Researcher: The starting design is a nanobody against a GCN5-related N-acetyltransferase from Eubacteriales.

Target: MMKLRLRPCKREDGREVMKWFSDERQMRMWCRDGFTFPLTDGQMDNYYAELERDSRAWGFTALDEDGKPVGSFKMAAADYEADSVHMGYIVLAPEVRGRGVGQQMVSMAVTYAVELLGMKRVTLKVFDCNPGAKHCYEKVGFREEEYRKEDFPYREEMWGNSLMAYNRR

Starting binder: EVQLVESGGGLVQPGGSLRLSCAASGFTFSYYVMSWVRQAPGKGLEWIGRIDPGSYAYYNPSLKSLVTISRDNSKNTLYLQMNSLRAEDTATYYCARVDPDLYEPAYWGQGTTVTVSS

Co-folded model of the target and the binder:
């Protein structure tokens, strides 16, 4: 099993993350309509700049044993009165997919939110056209709380969307 | 610093048309999903639609035949074209920037009021 390390994101990580999508469909599963395909340096620079300015959000980069970026995600919309945070923009480099790395990364993110930030609840959203990711989140302990059929049109497809939550016991 | 200012509301007769504008500042408008939402007197919020950075729009199915959302990224302006207006379209209309994580409006304008009346 690959040993992951997490670190705060850096603007230059955008140059790696933007390479991790083989086509627009994969990008839309990651970001919905939040970016324009193809990704550009300007779009990635704006994304990381917004993270730097948001006191309720943090970006993380997952590194392999050689220090190479292999995963990315953000915590956003932190609510310290409700003790909840949203996890979004979860993606792995193609070369590490299907090897349990996603489950490890998401589990580490939940540990950070619950044990270091004191959150009672971590949420995320996943499209039904991405059952592999949904299964990964279920293995970490997320459970579906809401499902919206026909949530996002992509060309001739219509994707449903699940709101999933990890609730601390 | 994010500012959204709606304009173009007013009194219009039934069957008429109206175009609302939303001037955006304080952010890179062309990178964000934008939305229109309305609230009729005494009613809850009703989502009208959204438009992505590439100018592709998505609509509330019940309103799809009545409205068109567009944007001009060079002018940082969002538009709502409404046609064949009815009394039930009387509402305050809001422009909003959509939160990219929660997919919900996060920054709102002050609204512009449309009254459809004889």
């Amino acid at each position: 099993m690959m040993k992951l390390r997490l670190r705060p994101c850096k603007r230059e990580d955008g140059r790696e993350v933007m390479k991790w999508f083989s086509d627009e469909r994969q990008m839309r599963m990651w970001c919905r309509d939040g970016f324009t395909f193809p990704l550009t340096d300007g779009q990635m620079d704006n994304y990381y700049a917004e993270l730097e300015r948001d006191s309720r959000a943090w970006g993380f980069t997952a590194l392999d044993e050689d220090g190479k970026p292999v995963g990315s995600f953000k915590m956003a919309a932190a609510d310290y009165e409700a003790d909840s945070v949203h996890m979004g923009y979860i993606v792995l480099a193609p070369e590490v997919r299907g090897r349990g790395v996603g489950q490890q990364m998401v589990s580490m993110a939940v540990t950070y939110a619950v044990e270091l930030l004191g959150m009672k609840r971590v949420t995320l959203k996943v499209f039904d056209c991405n059952p592999g990711a949904k299964h990964c989140y279920e293995k970490v302990g997320f459970r579906e709380e809401e499902y919206r059929k026909e949530d996002f049109p992509y060309r001739e497809e219509m994707w449903g969307n699940s709101l999933m939550a990890y609730n601390r016991r | 610093e994010v500012q959204l200012v709606e304009s173009g509301g007013g009194l219009v007769q039934p069957g008429g048309s109206l175009r609302l504008s939303c001037a955006a500042s304080g952010f890179t408008f062309s990178y964000y999903v934008m939305s229109w939402v309305r609230q009729a007197p005494g009613k809850g919020l009703e989502w009208i639609g959204r438009i992505d950075p590439g100018s592709y729009a998505y609509y509330n199915p019940s309103l799809k035949s009545l409205v068109t959302i567009s944007r001009d990224n060079s002018k940082n302006t969002l538009y709502l074209q409404m046609n064949s207006l009815r009394a039930e379209d009387t509402a305050t209309y809001y422009c909003a920037r959509v939160d990219p994580d929660l997919y919900e409006p996060a920054y709102w304008g002050q609204g512009t009021t449309v009254t459809v009346s004889s």

How does it sit?

Modeller: Numbering each chain sequentially, with no antibody scheme, the binder's CDR1 meets a helical stretch of the target from Gly42 to Glu50. CDR1 and CDR2 both reach the target's loop residue Asp33, while CDR3 lies against strands bearing Lys74, His86 and Lys125. All structures and effects here are computed predictions, unconfirmed by experiment. Each candidate is compared with the parent, the best design so far.

Researcher: Binder Val33 in CDR1 rests against target Asp33. Which way does affinity move with V33Q?

Modeller: Downward, in the prediction. No reliable pose emerges, but glutamine may be too long and polar to replace a compact hydrophobic contact.

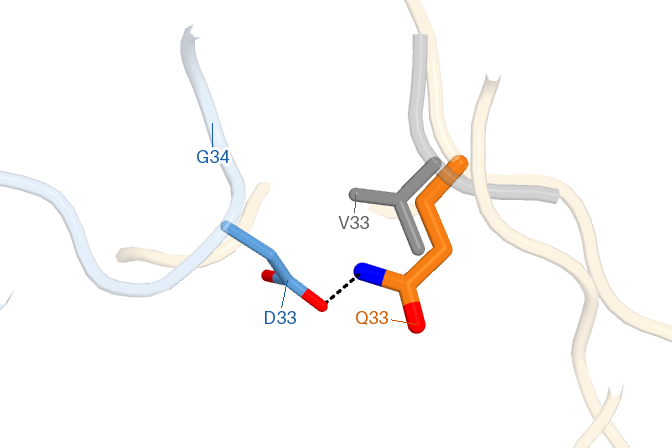
V33Q beside target Asp33 and Gly34, with the old side chain gray, the new one orange and target residues blue. These views use one predicted model apiece and draw its polar contacts as dashes; the text goes by what most predictions agree on, which may be fewer bonds.

Researcher: Binder Asp101 in CDR3 pairs with target Lys74, touches Ala76 and has a backbone hydrogen bond to His86. How does D101E change binding?

Modeller: It leaves predicted binding about as is, so the parent stays. The placement is uncertain, though keeping the negative charge may suffice.

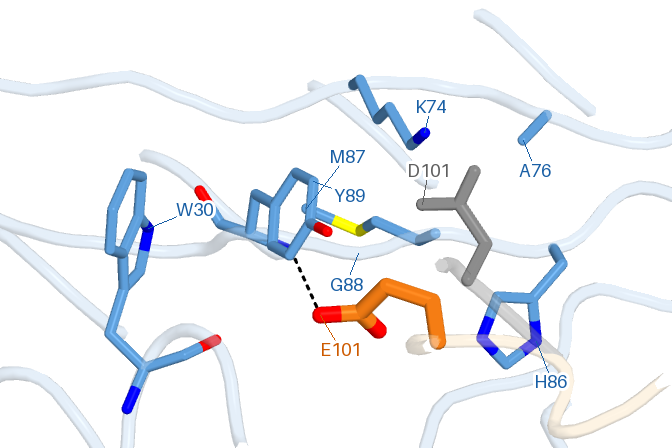
D101E near target Lys74, Ala76 and His86.

Researcher: Binder Tyr31 in CDR1 lies across target Gly42, Gln43 and Asn46. Does Y31G hold on more tightly?

Modeller: Seemingly not; its predicted grip loosens. The pose is unresolved, but glycine has no side chain to cover that helical surface.

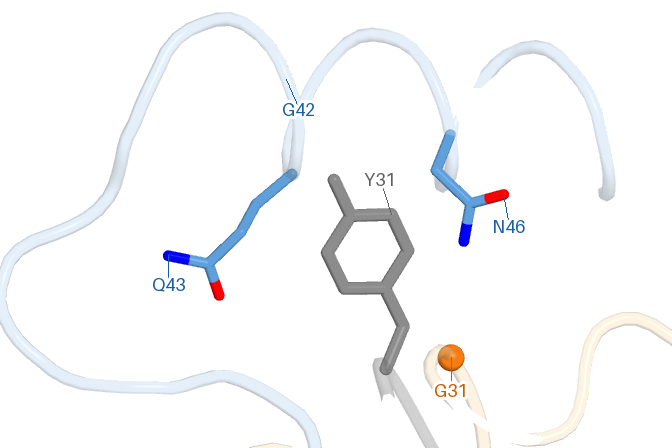
Y31G with target Gly42, Gln43 and Asn46.

Researcher: Where does affinity go with V33Y, replacing the binder valine next to target Asp33?

Modeller: The computed affinity falls. The new contacts are uncertain; a ring may crowd a space that suits valine.

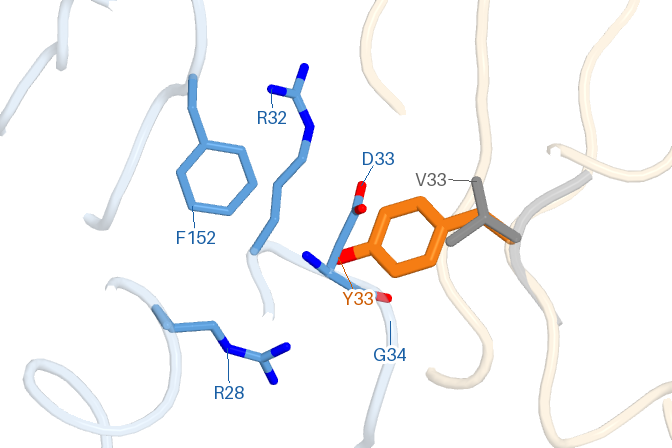
V33Y laid onto the parent's pose, near target Arg32, Asp33 and Phe152.

Researcher: What does Y31N do to binding, putting an amide where the binder's ring meets the target helix?

Modeller: It erodes predicted binding, with no dependable pose. Asparagine can form hydrogen bonds but probably covers too little of the helix.

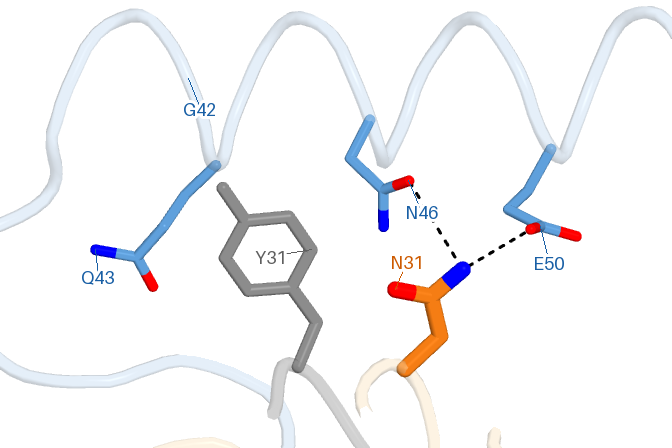
Y31N with target Gly42, Gln43, Asn46 and Glu50.

Researcher: Is the hold tighter with V33N, at the binder's contact with target Asp33?

Modeller: Apparently not; the modelled hold weakens. The geometry is unsettled, but asparagine is near valine's size, suggesting that hydrophobicity or branching matters too.

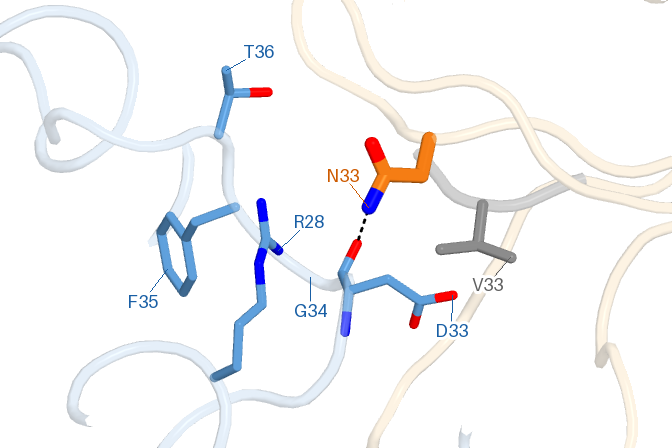
V33N near target Asp33, Gly34 and Thr36.

Researcher: Binder Arg50 in CDR2 forms a salt bridge with target Asp33 but sits near the like-charged Arg32. Which way does R50Y move affinity?

Modeller: Nowhere much in the prediction, so arginine stays. Tyr50 makes no lasting target contact, while binder Tyr103 leaves target Lys125 to touch and hydrogen-bond with Asp33. That, with relief of the repulsion, may offset the lost bridge.

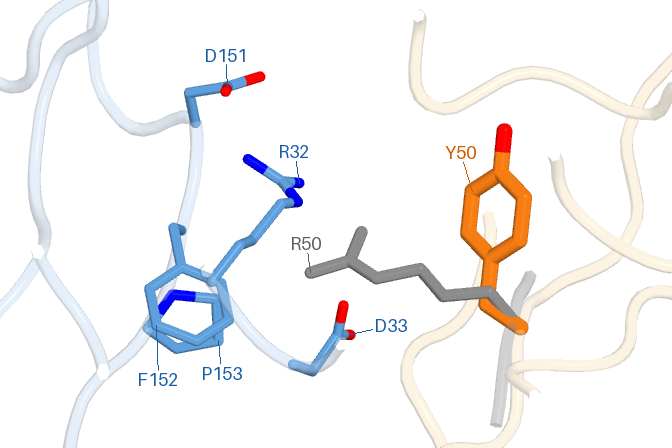
R50Y with target Arg32, Asp33 and Phe152.

Researcher: Y31F removes just the hydroxyl from the binder ring lying on target Gly42, Gln43 and Asn46. How does binding respond?

Modeller: It is predicted to weaken. Without a trustworthy pose the cause is unclear, but the hydroxyl seems to matter, although the parent shows no hydrogen bond from it to the target.

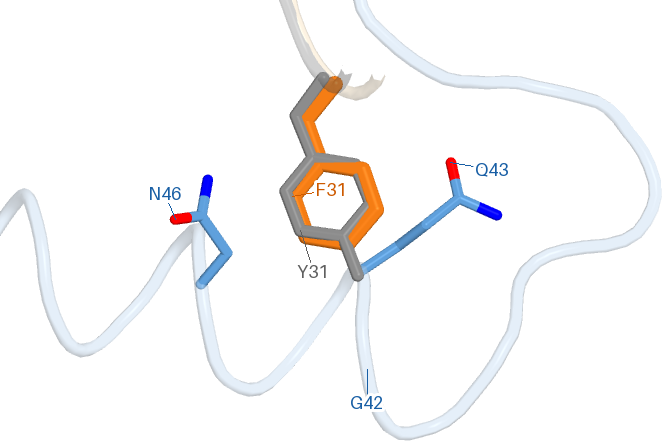
Y31F beside target Gly42, Gln43 and Asn46.

Researcher: V33K puts a positive charge where the binder valine touches target Asp33. Does it grip harder?

Modeller: Seemingly not; the computed grip slackens, and no settled pose supports a salt bridge. Lysine's length and the cost of shedding its water may outweigh any attraction.

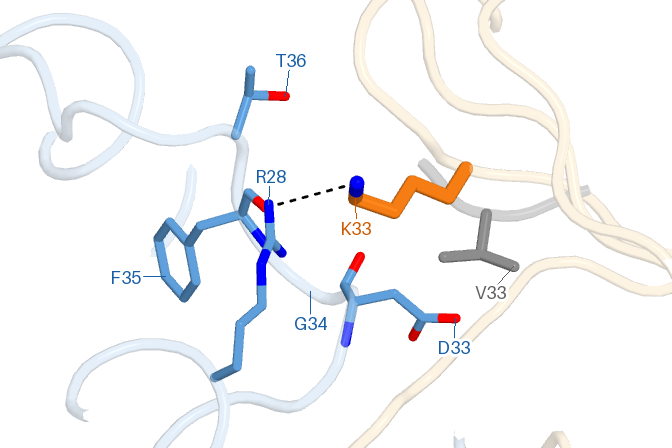
V33K near target Arg28, Asp33 and Gly34.

Researcher: Binder Leu102 in CDR3 contacts target Ala77 and His86, with a backbone hydrogen bond to Lys125. Which direction does affinity take with L102D?

Modeller: Downward, as modelled. The arrangement is uncertain, but aspartate probably sacrifices nonpolar packing and is costly to bury.

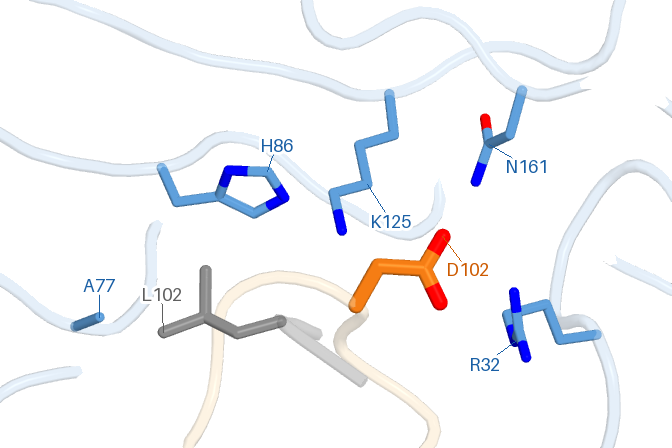
L102D with target Ala77, His86 and Lys125.

Researcher: How is binding affected by D101G, which removes the binder carboxylate paired with target Lys74?

Modeller: Predicted binding suffers, and the pose is ill defined. Since glutamate is tolerated, lost charge is a plausible cause, as is a floppier loop.

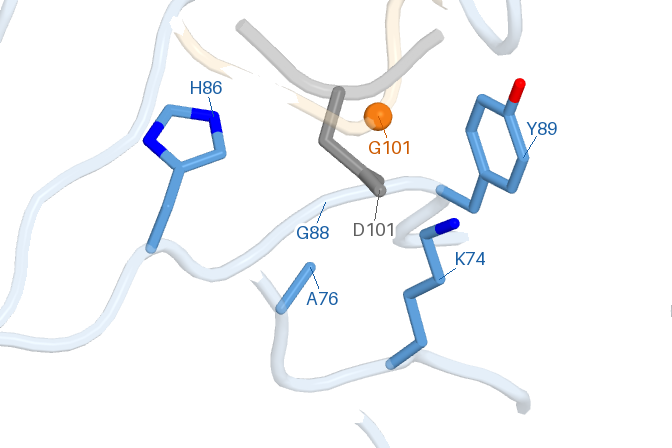
D101G near target Lys74, Ala76 and His86.

Researcher: With Y31R, arginine replaces the binder ring on the target helix. Does this candidate cling more tightly?

Modeller: Apparently not; a looser hold is expected. Its contacts cannot be placed, but a flexible, charged chain may be a poor substitute for a rigid ring.

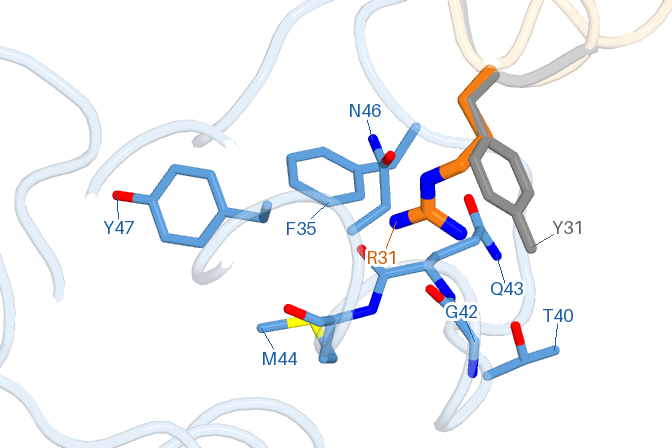
Y31R laid onto the parent's pose, near target Gly42, Gln43 and Asn46.

Researcher: Binder Gly54 in CDR2 only grazes target Thr36. Where does G54D take affinity?

Modeller: Lower, by prediction. No clear pose explains it; the loop may need glycine's backbone freedom, or dislike another acid near target Asp33.

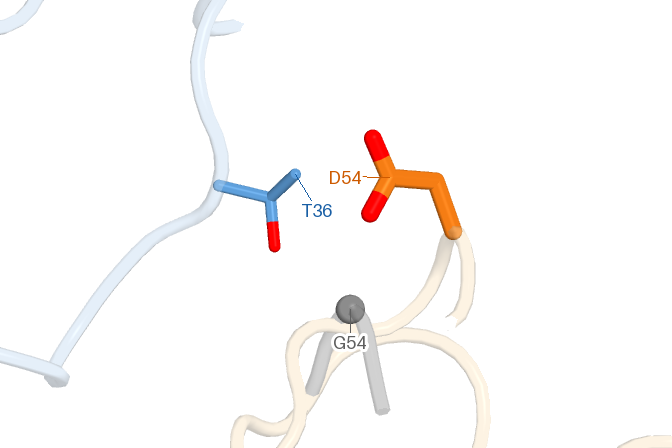
G54D beside target Thr36.

Researcher: Binder Thr28 in CDR1 just brushes target Asn46. What does T28A do to binding?

Modeller: It boosts predicted binding, and this candidate becomes the parent. Ala28 touches Asn46 just as lightly, so the contacts do not explain the gain.

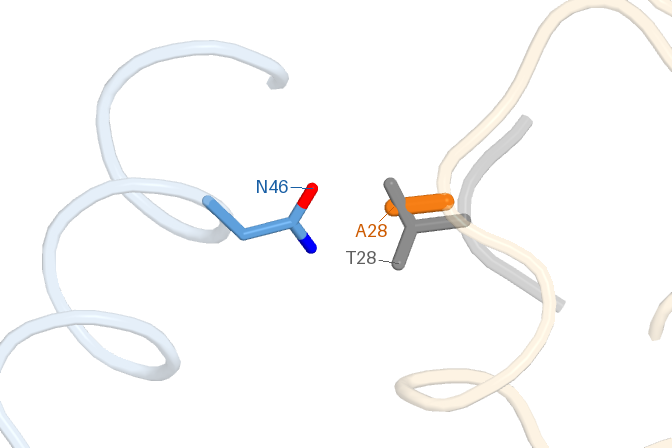
T28A beside target Asn46.

Researcher: Binder Asp52 in CDR2 sits against target Asp33. Does adding D52S tighten the hold?

Modeller: Seemingly yes, in the prediction, and it joins T28A in the parent. Ser52 keeps the contact, binder Pro53 now meets target Gly34, and binder Tyr58 reaches Asp33, though binder Tyr103 loses target Lys125. Removing one of two neighbouring negative charges probably lets CDR2 settle against this loop.

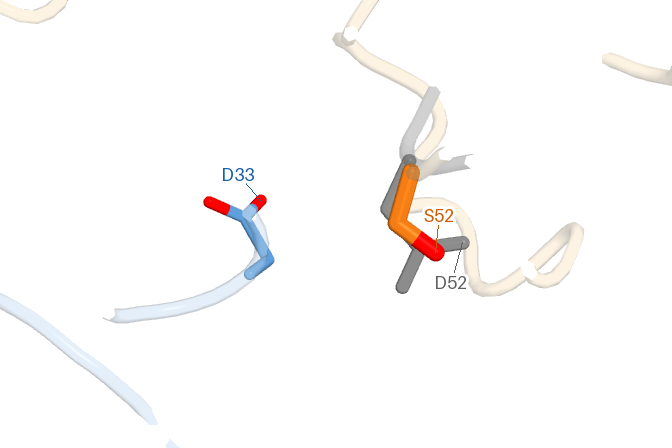
D52S beside target Asp33.

Researcher: Binder Tyr31 still spans target Gly42, Gln43 and Asn46. Which way does affinity move with Y31L?

Modeller: Sharply downward, as computed. Leu31 keeps only Asn46, and binder Tyr32 loses its packing against target Glu50. Binder Tyr58 gains target Phe152 and binder Glu104 pairs with target Arg148, but these apparently cannot make up for poorer coverage of the helix.

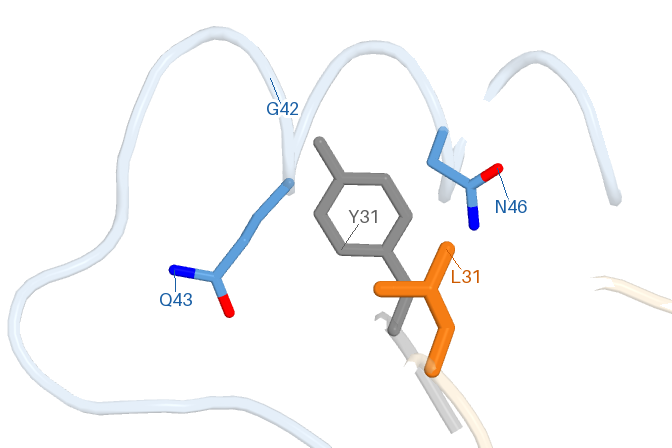
Y31L with target Gly42, Gln43 and Asn46.

Researcher: Binder Tyr103 in CDR3 leans on target Arg32. How does Y103I change binding?

Modeller: It strengthens predicted binding, and the substitution is carried forward. Ile103 packs against target Leu163 instead. Binder Arg97 and Asp99 gain salt bridges to target Glu50 and Lys74 respectively, binder Tyr32 meets target Asn46, and binder Arg50 is no longer close to target Arg32. In exchange, binder Asp101 gives up its bridge to Lys74, and binder Pro100 its backbone hydrogen bond to target Tyr89. A smaller aliphatic side chain plausibly suits Leu163 and lets CDR3 reseat.

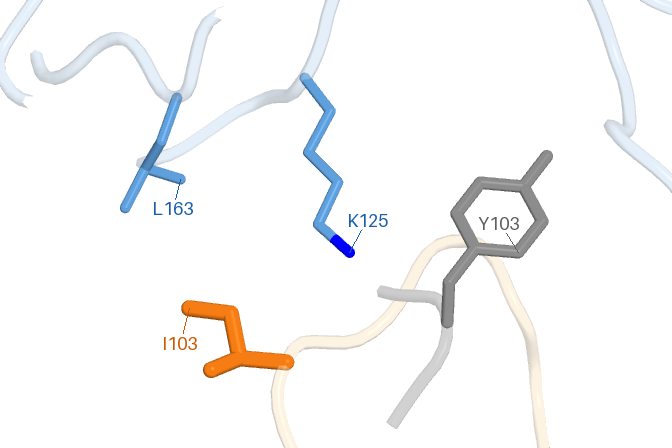
Y103I with target Lys125 and Leu163, the old binder laid onto the new pose.

Researcher: Binder Arg50 still pairs with target Asp33. Does R50A hold on more tightly?

Modeller: Seemingly not; its predicted grip loosens greatly, with no reliable pose. Alanine cannot form the bridge and lacks the bulk that may have made tyrosine tolerable. The parent differs too, so arginine may be worth more now that target Arg32 is not close.

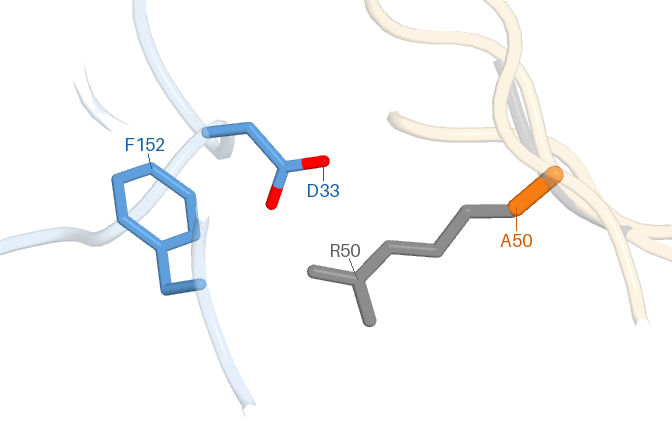
R50A laid onto the parent's pose, near target Asp33 and Phe152.

Researcher: Which candidate ranks highest overall?

Modeller: T28A/D52S/Y103I, which ranks far above the start and has a confidently predicted interface.

Its sequence: EVQLVESGGGLVQPGGSLRLSCAASGFAFSYYVMSWVRQAPGKGLEWIGRISPGSYAYYNPSLKSLVTISRDNSKNTLYLQMNSLRAEDTATYYCARVDPDLIEPAYWGQGTTVTVSS

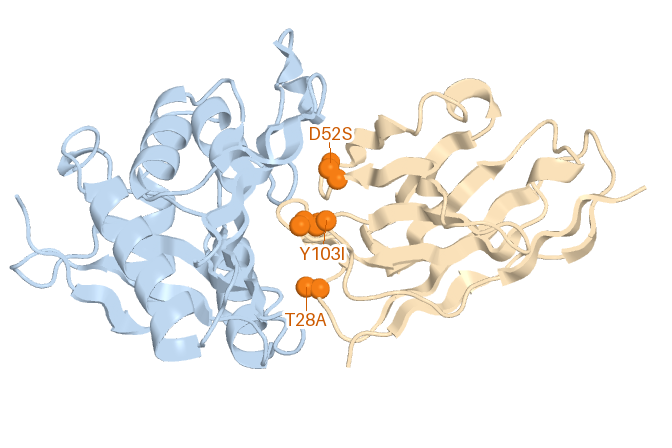
The whole complex, target pale blue and binder pale orange, with the T28A/D52S/Y103I side chains as orange spheres.

Researcher: What does this target want from a binder?

Modeller: Along the target helix, the predictions favor binder Tyr31 covering Gly42, Gln43 and Asn46; even phenylalanine falls short. Beside it, binder Tyr32 hydrogen-bonds to Asn46 and Glu50, and binder Arg97 pairs with Glu50. Alanine is preferred to threonine at binder position 28, for unclear reasons.

Around target Asp33, they favor a compact hydrophobic Val33, a positive Arg50 and a small neutral Ser52 on the binder.

In CDR3, they favor acids alongside aliphatic residues. In the top design, binder Asp99 pairs with target Lys74 and binder Asp101 with target Arg32, while binder Leu102 and Ile103 rest on target His86 and Leu163. Backbone hydrogen bonds tie the loop to target His86 and Lys125.

On the binder, the predictions argue against replacing Tyr31, bulky or polar residues at 33, aspartate at 52, 54 or 102, and cutting Arg50 or Asp101 down to a minimal residue.